The target is the BEN domain of human BEN domain-containing protein 3: VPSPYLLSDKEVREIVQQSLSVGNFAARLLVRLFPELFTAENLRLQYNHSGACNKKQLDPTRLRLIRHYVEAVYPVEKMEEVWHYECIPSIDERCRRPNRKK

The starting antibody Fv, with heavy (HC) and light (LC) chains each numbered sequentially: VH: EVQLVESGGGLVQPGRSLRLSCTASGFTFSSSIMSWVRQAPGKGLEWVAEIETKAFNYHTEYAESVKGRFTISRDDSKSIVYLQMNSLRTEDTALYYCTRVKLSVIGRRGNIAFYMDVWGKGTTVTVSS VL: DIQMTQSPSSVSASVGDRVTITCRASQSINNKLNWYQQKPGKAPKLLIYAASNLQSGVPSRFSGSGSGTDFTLTISSLQPEDFASYFCQQGYSFPWTFGGGTKVEME

Every structure and outcome here reflects a computer prediction of the interface, with nothing measured in a lab.

The first mutant changes HC alanine 55 to serine, leucine 103 to arginine and glycine 110 to phenylalanine. The alanine grazes target Asp9, the leucine grazes Val73, and the glycine shares a backbone hydrogen bond with Val22. The predicted effect is favorable for binding, and this mutant becomes the template for further mutations.

HC Phe110 lies against target Val22, Tyr74 and Val82, HC Arg103 hydrogen-bonds to the backbone of target Val73, and HC Ser55 makes no lasting contact. Covering a hydrophobic patch with a ring plausibly helps, though the three mutations share the credit.

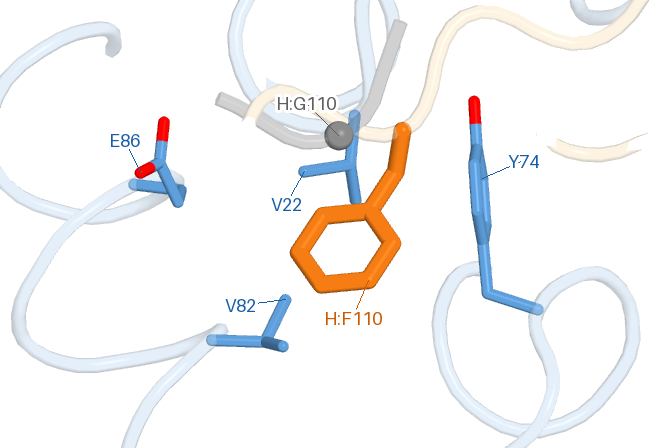
HC glycine 110 to phenylalanine, with the old residue in gray, the new in orange, and target Val22, Tyr74, Val82 and Glu86 in blue. Each close-up shows one of several predicted models, with close polar atoms joined by dashes; the text counts only contacts that most of the models share.

Next come HC arginine 109 to phenylalanine and LC tyrosine 92 to threonine. The arginine's backbone bonds to target Val22, while the tyrosine's bonds to Gln17 and Gln18, and the tyrosine also rests on Gln18. The binder's modelled grip loosens, so the template stays.

HC Phe109 keeps its backbone bond, but LC Thr92 holds only target Gln17. Losing Gln18 may be the cost, along with hydrogen bonds lost from HC Asn57 and Arg103.

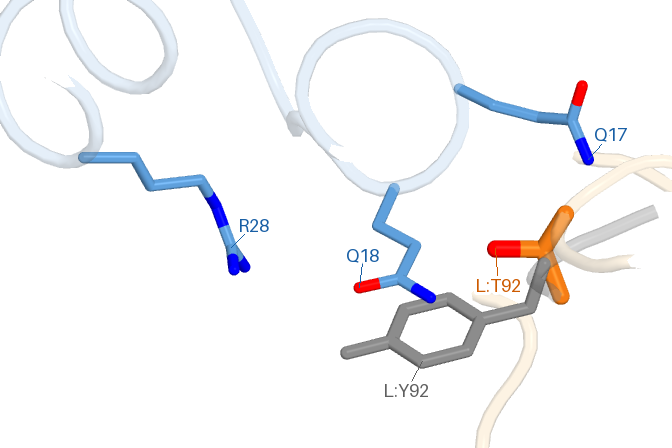
LC tyrosine 92 to threonine, beside target Gln17, Gln18 and Arg28.

HC phenylalanine 56 to isoleucine is paired with LC serine 93 to asparagine. The phenylalanine sits against target Val12 and Arg13, and the serine brushes Gln17 and Gln18. For this mutant, predicted affinity holds about steady, and the template is kept.

The antibody docks differently, however, with HC Ile56 against target Arg64, Arg67 and His68, and LC Asn93 against target Pro4. The tie therefore says little about either mutation at the original site.

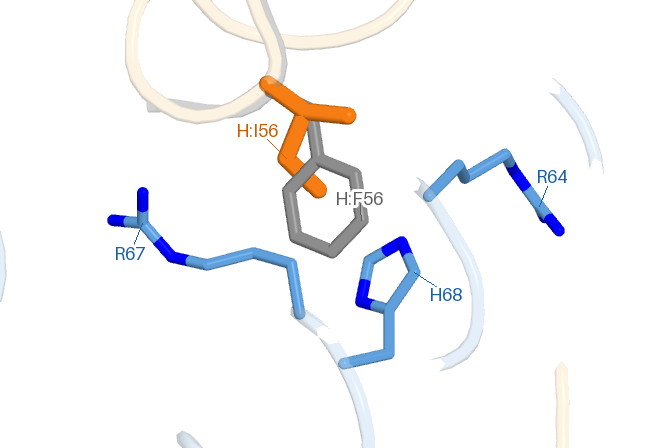
HC phenylalanine 56 to isoleucine near target Arg64, Arg67 and His68, with the template overlaid on the mutant's pose.

Another mutant takes HC glutamate 50 to glutamine, glutamate 52 to tyrosine and phenylalanine 110 to leucine. Both glutamates form salt bridges with target Arg13, and the phenylalanine covers the hydrophobic patch. Incorporating these mutations is predicted to reduce affinity, and they are dropped.

The pose changes: HC Gln50 has no stable partner, HC Tyr52 meets target Gln18, and HC Leu110 meets target Val73 and Tyr74. Removing both negative charges probably releases an anchor on Arg13.

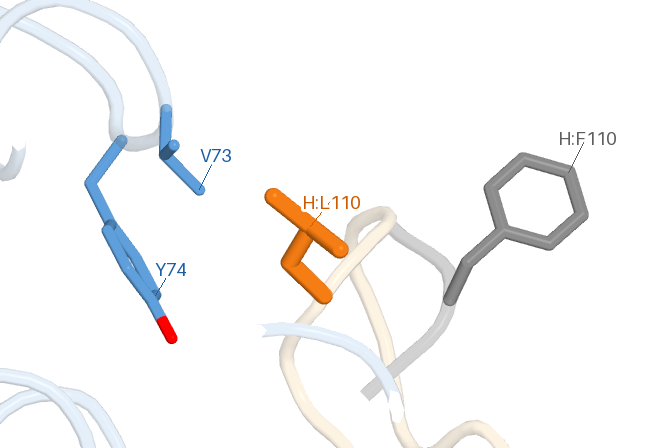
HC phenylalanine 110 to leucine near target Val73 and Tyr74, with the template overlaid on the mutant's pose.

HC phenylalanine 110 to proline comes with LC tryptophan 96 to leucine, replacing one ring on the hydrophobic patch and another that skims target Arg13 and Gln17. Adding the pair should, by prediction, make binding little different, so the template stands.

HC Pro110 touches target Glu86, and LC Leu96 grazes target Gln17. New contacts from HC Ser55 and Phe56 to target Ala72 may offset the lost packing.

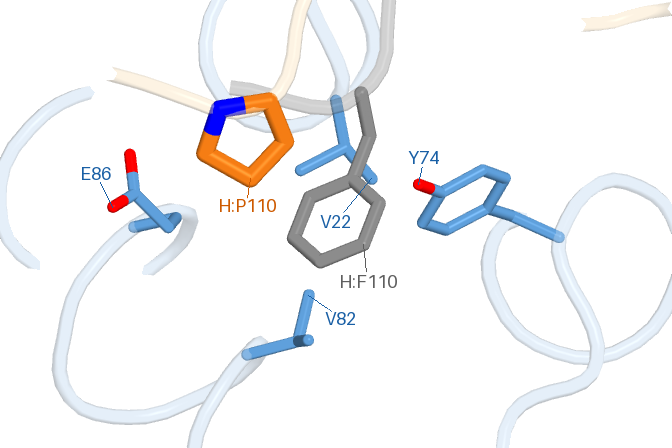
HC phenylalanine 110 to proline, with target Val22, Tyr74, Val82 and Glu86.

The next pair is HC isoleucine 33 to histidine and asparagine 111 to leucine. The isoleucine just reaches target Arg13, and the asparagine rests on Leu20. These mutations are expected to weaken binding greatly and are discarded.

No reliable pose emerges, so contacts cannot explain the loss. One guess is that histidine disturbs the salt bridges around target Arg13.

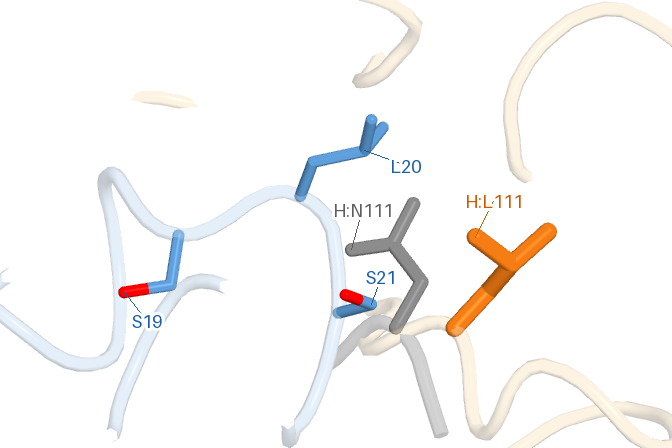
HC asparagine 111 to leucine, by target Ser19, Leu20 and Ser21.

HC glutamate 50 to tyrosine and glutamate 52 to tyrosine join LC tyrosine 92 to serine. In the template, the glutamates pair with target Arg13 and the tyrosine engages Gln17 and Gln18. The computed effect is strongly unfavorable for binding, and none is retained.

The antibody cannot be placed with confidence. Losing the charge pairing is again a likely cause, though the LC mutation may contribute.

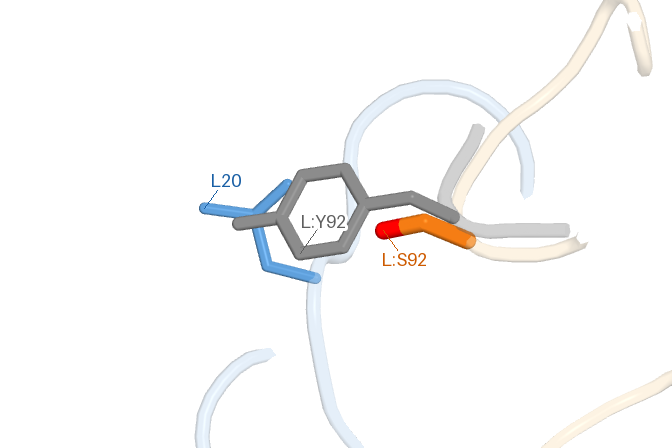
LC tyrosine 92 to serine near target Leu20, with the template overlaid on the mutant's pose.

The binder is next altered by HC serine 31 to glycine and asparagine 111 to aspartate. The serine has no consistent target contact, while the asparagine leans on target Leu20. The predicted grip tightens, making this the new template.

HC Gly31 remains out of contact, and HC Asp111 only brushes target Leu20 and Ser21. The benefit may be indirect, through loop shape: HC Val105 settles onto target Val22 and Tyr74, and HC Phe56 reaches target Val73.

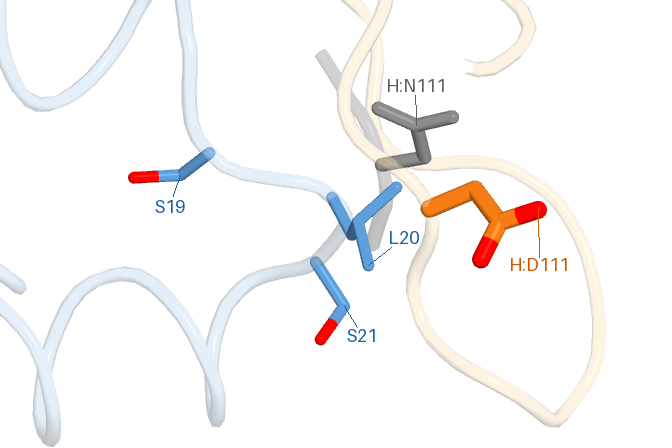
HC asparagine 111 to aspartate, by target Ser19, Leu20 and Ser21.

HC arginine 103 to leucine is combined with HC isoleucine 112 to phenylalanine. The arginine touches target Val73 and bonds to its backbone. The isoleucine nestles among target Val16, Ser21 and Val22, with a backbone bond to Leu20. For this mutant, predicted affinity declines sharply, and the template is unchanged.

There is no trustworthy pose to inspect. Since the starting antibody docks with HC Leu103, suspicion falls on HC Phe112, which may be too bulky for its niche.

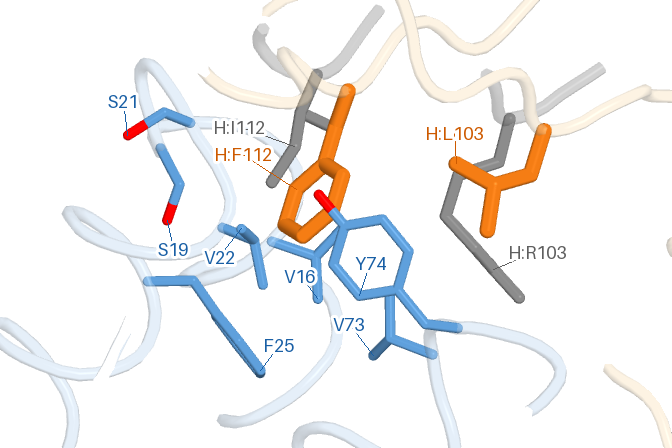
HC isoleucine 112 to phenylalanine and arginine 103 to leucine, with target Val16, Ser21, Val22, Phe25 and Val73.

Three neighbors change together: HC phenylalanine 110 to valine, aspartate 111 to histidine and isoleucine 112 to valine. The phenylalanine covers target Val22, Tyr74, Val82 and Glu86 and bonds to Val22's backbone, the aspartate grazes Leu20 and Ser21, and the isoleucine fills the niche by Val16. Incorporating all three is predicted to reduce affinity greatly, so they are set aside.

HC Val110 loses steady contact, HC His111 skims target Leu20, and HC Val112 stays engaged. Giving up both packing and the backbone bond at HC 110 looks the likeliest cause.

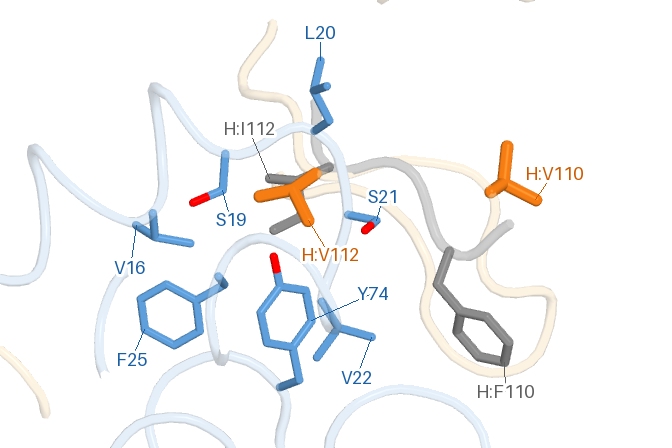
HC isoleucine 112 to valine and phenylalanine 110 to valine, with target Val16, Leu20, Val22 and Tyr74.

LC serine 93 to asparagine now accompanies LC tryptophan 96 to serine. The serine lightly touches target Gln17 and Gln18, and the tryptophan presses on Gln17. Adding these should make modelled binding much weaker, and neither is kept.

LC Asn93 gains a hydrogen bond to target Gln18, but LC Ser96 falls out of contact and HC Arg103 lets go of target Val73. Leucine was tolerated at LC 96 earlier, so tiny, polar serine may leave a hollow that a larger hydrophobic residue fills.

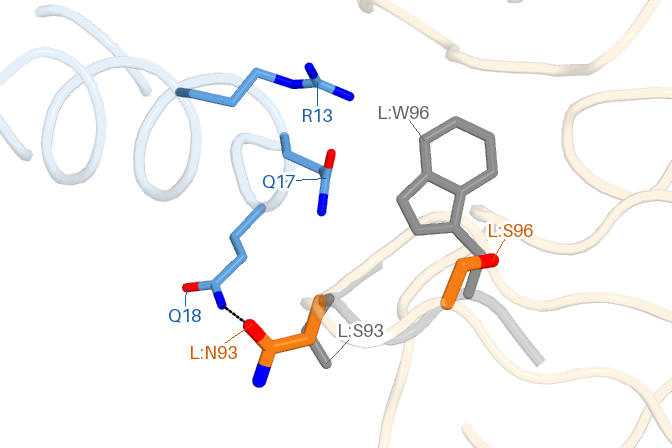
LC serine 93 to asparagine and tryptophan 96 to serine, with target Arg13, Gln17 and Gln18.

HC glutamate 50 to tyrosine is tried with LC asparagine 30 to tryptophan. The glutamate bridges to target Arg13, and the asparagine grazes Gln18 and Leu20. The pair is expected to weaken binding severely, leaving the template in place.

No dependable pose is found. Every mutant lacking HC Glu50 has fared poorly, which suggests its salt bridge matters, although the bulky tryptophan could also interfere.

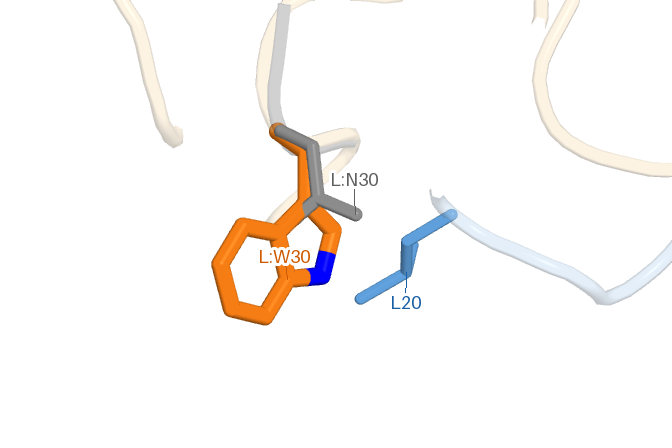
LC asparagine 30 to tryptophan near target Leu20, with the template overlaid on the mutant's pose.

HC aspartate 111 to leucine and LC glycine 91 to glutamine alter two marginal contacts, the first with target Leu20 and Ser21, the second with Gln17. The predicted effect is slightly favorable for binding, and this mutant becomes the template.

HC Leu111 nestles against target Leu20, a hydrophobic match that may explain the small gain. LC Gln91 makes a backbone hydrogen bond to target Gln17 as LC Tyr92 loses one. Leucine's acceptance here also points toward HC His33 as the problem in the earlier pairing.

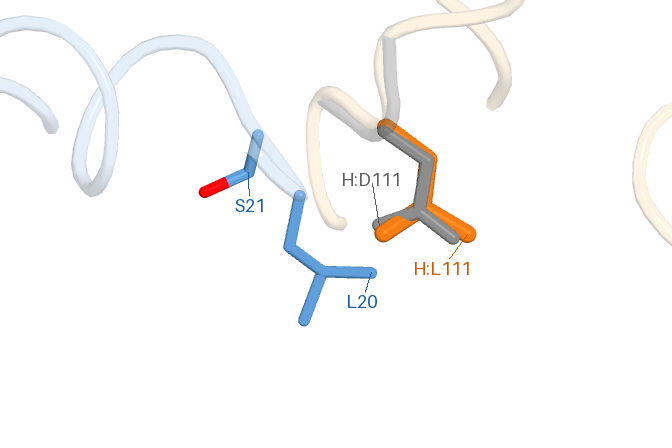
HC aspartate 111 to leucine, beside target Leu20 and Ser21.

The binder is then altered by HC valine 105 to serine and phenylalanine 110 to leucine. Both old residues lie on target Val22 and Tyr74, with the phenylalanine extending to Val82 and Glu86. The computed grip loosens, and the template is retained.

HC Ser105 keeps only target Tyr74, while HC Leu110 keeps everything except Tyr74. Thinner coverage of the patch is a plausible reason, and packing on target Val16 and Leu20 slips too.

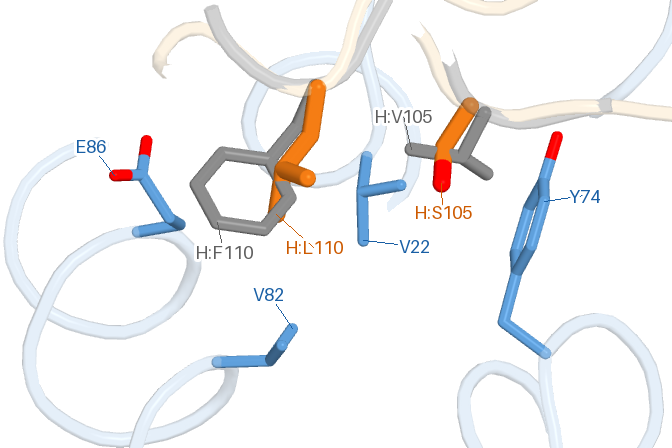
HC phenylalanine 110 to leucine and valine 105 to serine, with target Val22, Tyr74, Val82 and Glu86.

HC valine 105 to leucine goes with LC lysine 32 to alanine. The valine spans target Val22 and Tyr74, and the lysine hydrogen-bonds to the backbone of Ser19. For this mutant, predicted affinity declines, so it is not carried forward.

HC Leu105 touches target Tyr74 but misses Val22, and LC Ala32 cannot supply the lysine's hydrogen bond. Either loss could account for the drop.

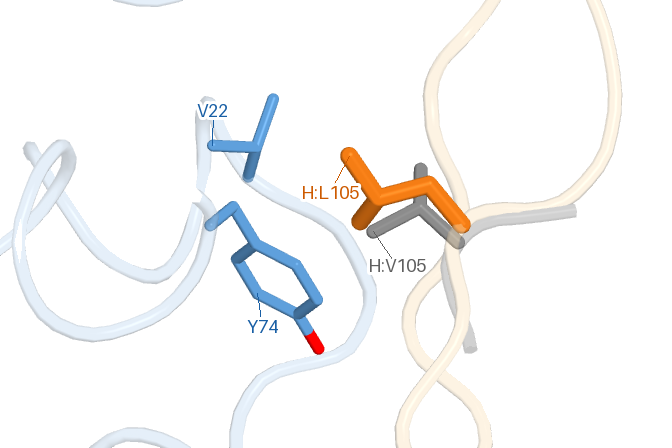
HC valine 105 to leucine, with target Val22 and Tyr74.

HC phenylalanine 110 to leucine returns, this time with LC phenylalanine 94 to leucine. The first ring covers the patch around target Val22, and the second lies against Arg13. Incorporating both is predicted to leave affinity about the same, and the template stays.

HC Leu110 retains target Val22, Val82 and Glu86 plus the backbone bond, while LC Leu94 loses contact. Neither ring seems essential, which implicates HC Ser105 in the loss two mutants ago.

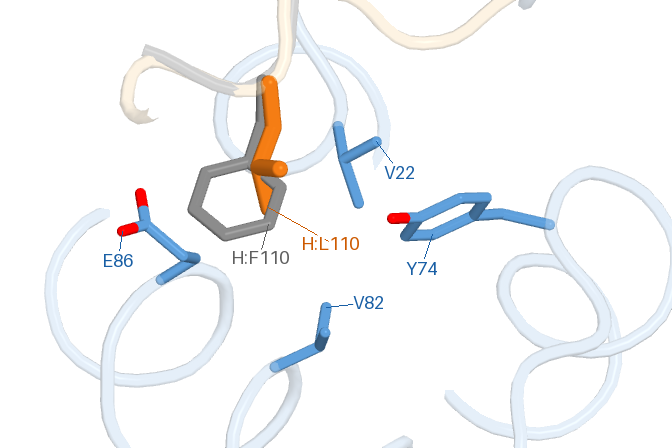
HC phenylalanine 110 to leucine, with target Val22, Tyr74, Val82 and Glu86.

Next are HC serine 55 to arginine and histidine 59 to tyrosine. The serine skims target Asp9 and Ala72, and the histidine rests on Lys10. Adding these should make little difference to modelled binding, and they are not adopted.

HC Arg55 hydrogen-bonds to target His68 and touches Ala72, while HC Tyr59 spreads over target Asp9, Lys10 and Arg13. The contacts do not explain why these additions bring no gain.

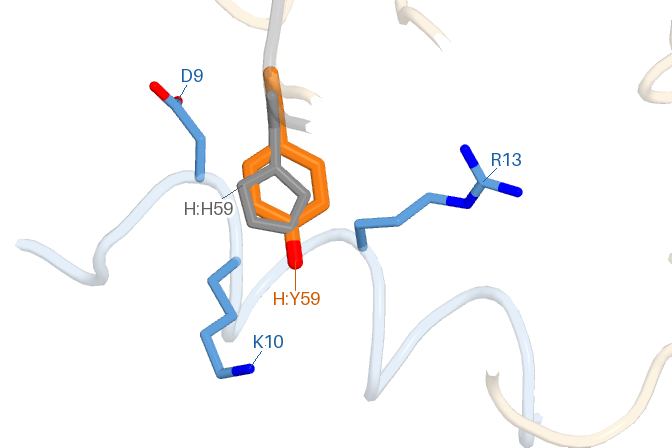
HC histidine 59 to tyrosine, with target Asp9, Lys10 and Arg13.

HC valine 105 to proline is coupled with LC tryptophan 96 to leucine. The valine contacts target Val22 and Tyr74, and the tryptophan contacts Gln17. The combination is expected to weaken binding and is dropped.

LC Leu96 only grazes target Gln17. HC Pro105, like serine and leucine there, keeps target Tyr74 but loses Val22, and again HC Leu111 and Ile112 slip off target Leu20 and Val16, respectively. Valine's compact, branched shape may help seat the whole loop.

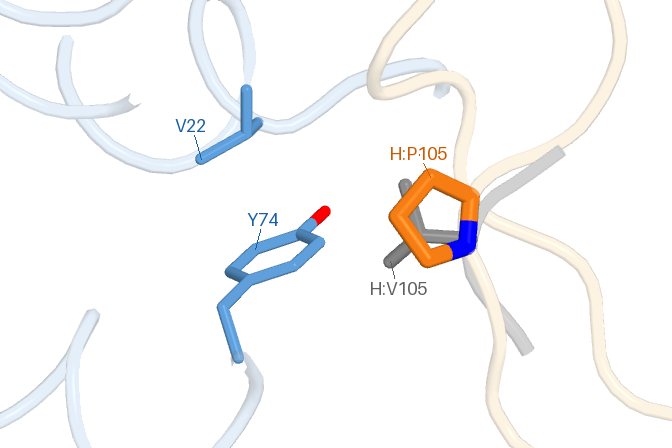
HC valine 105 to proline, with target Val22 and Tyr74.

LC glutamine 91 to glycine is tested with LC tryptophan 96 to leucine. Both old residues meet target Gln17, the glutamine through its backbone and the tryptophan by packing. The predicted effect is roughly neutral for binding, so the template holds.

LC Gly91 makes the same bond, which needs no side chain, and LC Leu96 brushes target Gln17. This suggests that proline caused the previous mutant's loss and that HC Leu111 supplied most of the earlier slight gain.

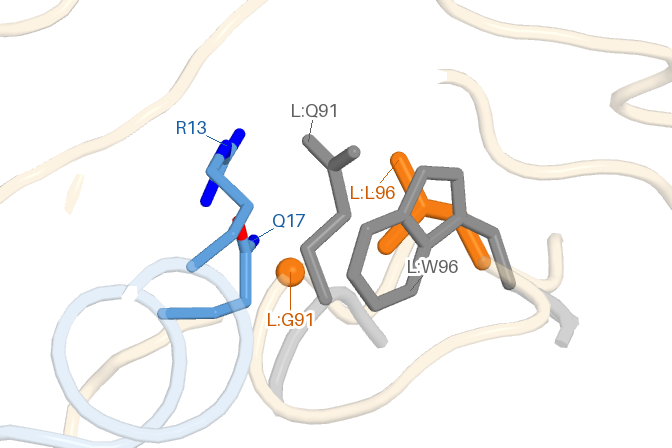
LC tryptophan 96 to leucine and glutamine 91 to glycine, with target Arg13 and Gln17.

The best design overall is this template, which has a confidently modelled interface and is predicted to bind far better than the start. It carries HC serine 31 to glycine, alanine 55 to serine, leucine 103 to arginine, glycine 110 to phenylalanine and asparagine 111 to leucine, plus LC glycine 91 to glutamine.

Its sequence is: VH: EVQLVESGGGLVQPGRSLRLSCTASGFTFSGSIMSWVRQAPGKGLEWVAEIETKSFNYHTEYAESVKGRFTISRDDSKSIVYLQMNSLRTEDTALYYCTRVKRSVIGRRFLIAFYMDVWGKGTTVTVSS VL: DIQMTQSPSSVSASVGDRVTITCRASQSINNKLNWYQQKPGKAPKLLIYAASNLQSGVPSRFSGSGSGTDFTLTISSLQPEDFASYFCQQQYSFPWTFGGGTKVEME

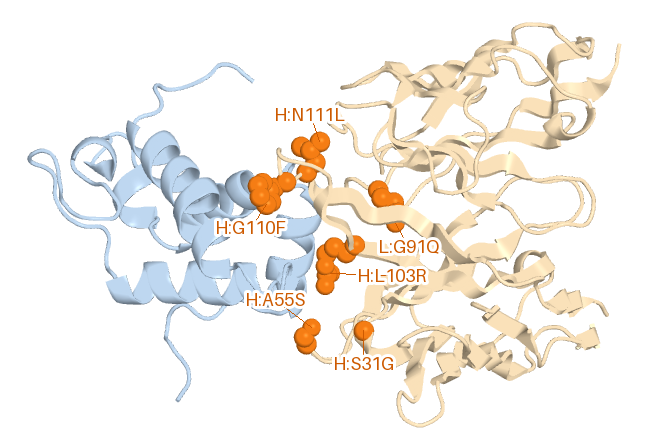
The final complex, with the target in pale blue, the binder in pale orange and side chains that differ from the start as orange spheres.

Against this target, the predictions favor a charged anchor beside a well-fitted hydrophobic loop. The anchor is the acidic pair HC Glu50 and Glu52 on target Arg13. The loop covers target Val16, Leu20, Val22, Tyr74 and Val82 while making backbone bonds to Leu20 and Val22. It does best with valine at HC 105, phenylalanine or leucine at HC 110, isoleucine at HC 112 and, by a small margin, leucine at HC 111. On the light chain, the favored designs keep tryptophan or leucine at LC 96, along with LC Lys32 and Tyr92 facing target Ser19 and Gln18.

Because the mutations come in groups, each preference is an inference. Still, the predictions argue against neutralizing the glutamates, replacing HC Val105, crowding HC 112 with a ring, placing histidine at HC 33 or shrinking LC 96 to serine. Extra contacts from HC 55 and 59 bring no predicted benefit, so keeping the anchor paired and the loop seated comes first.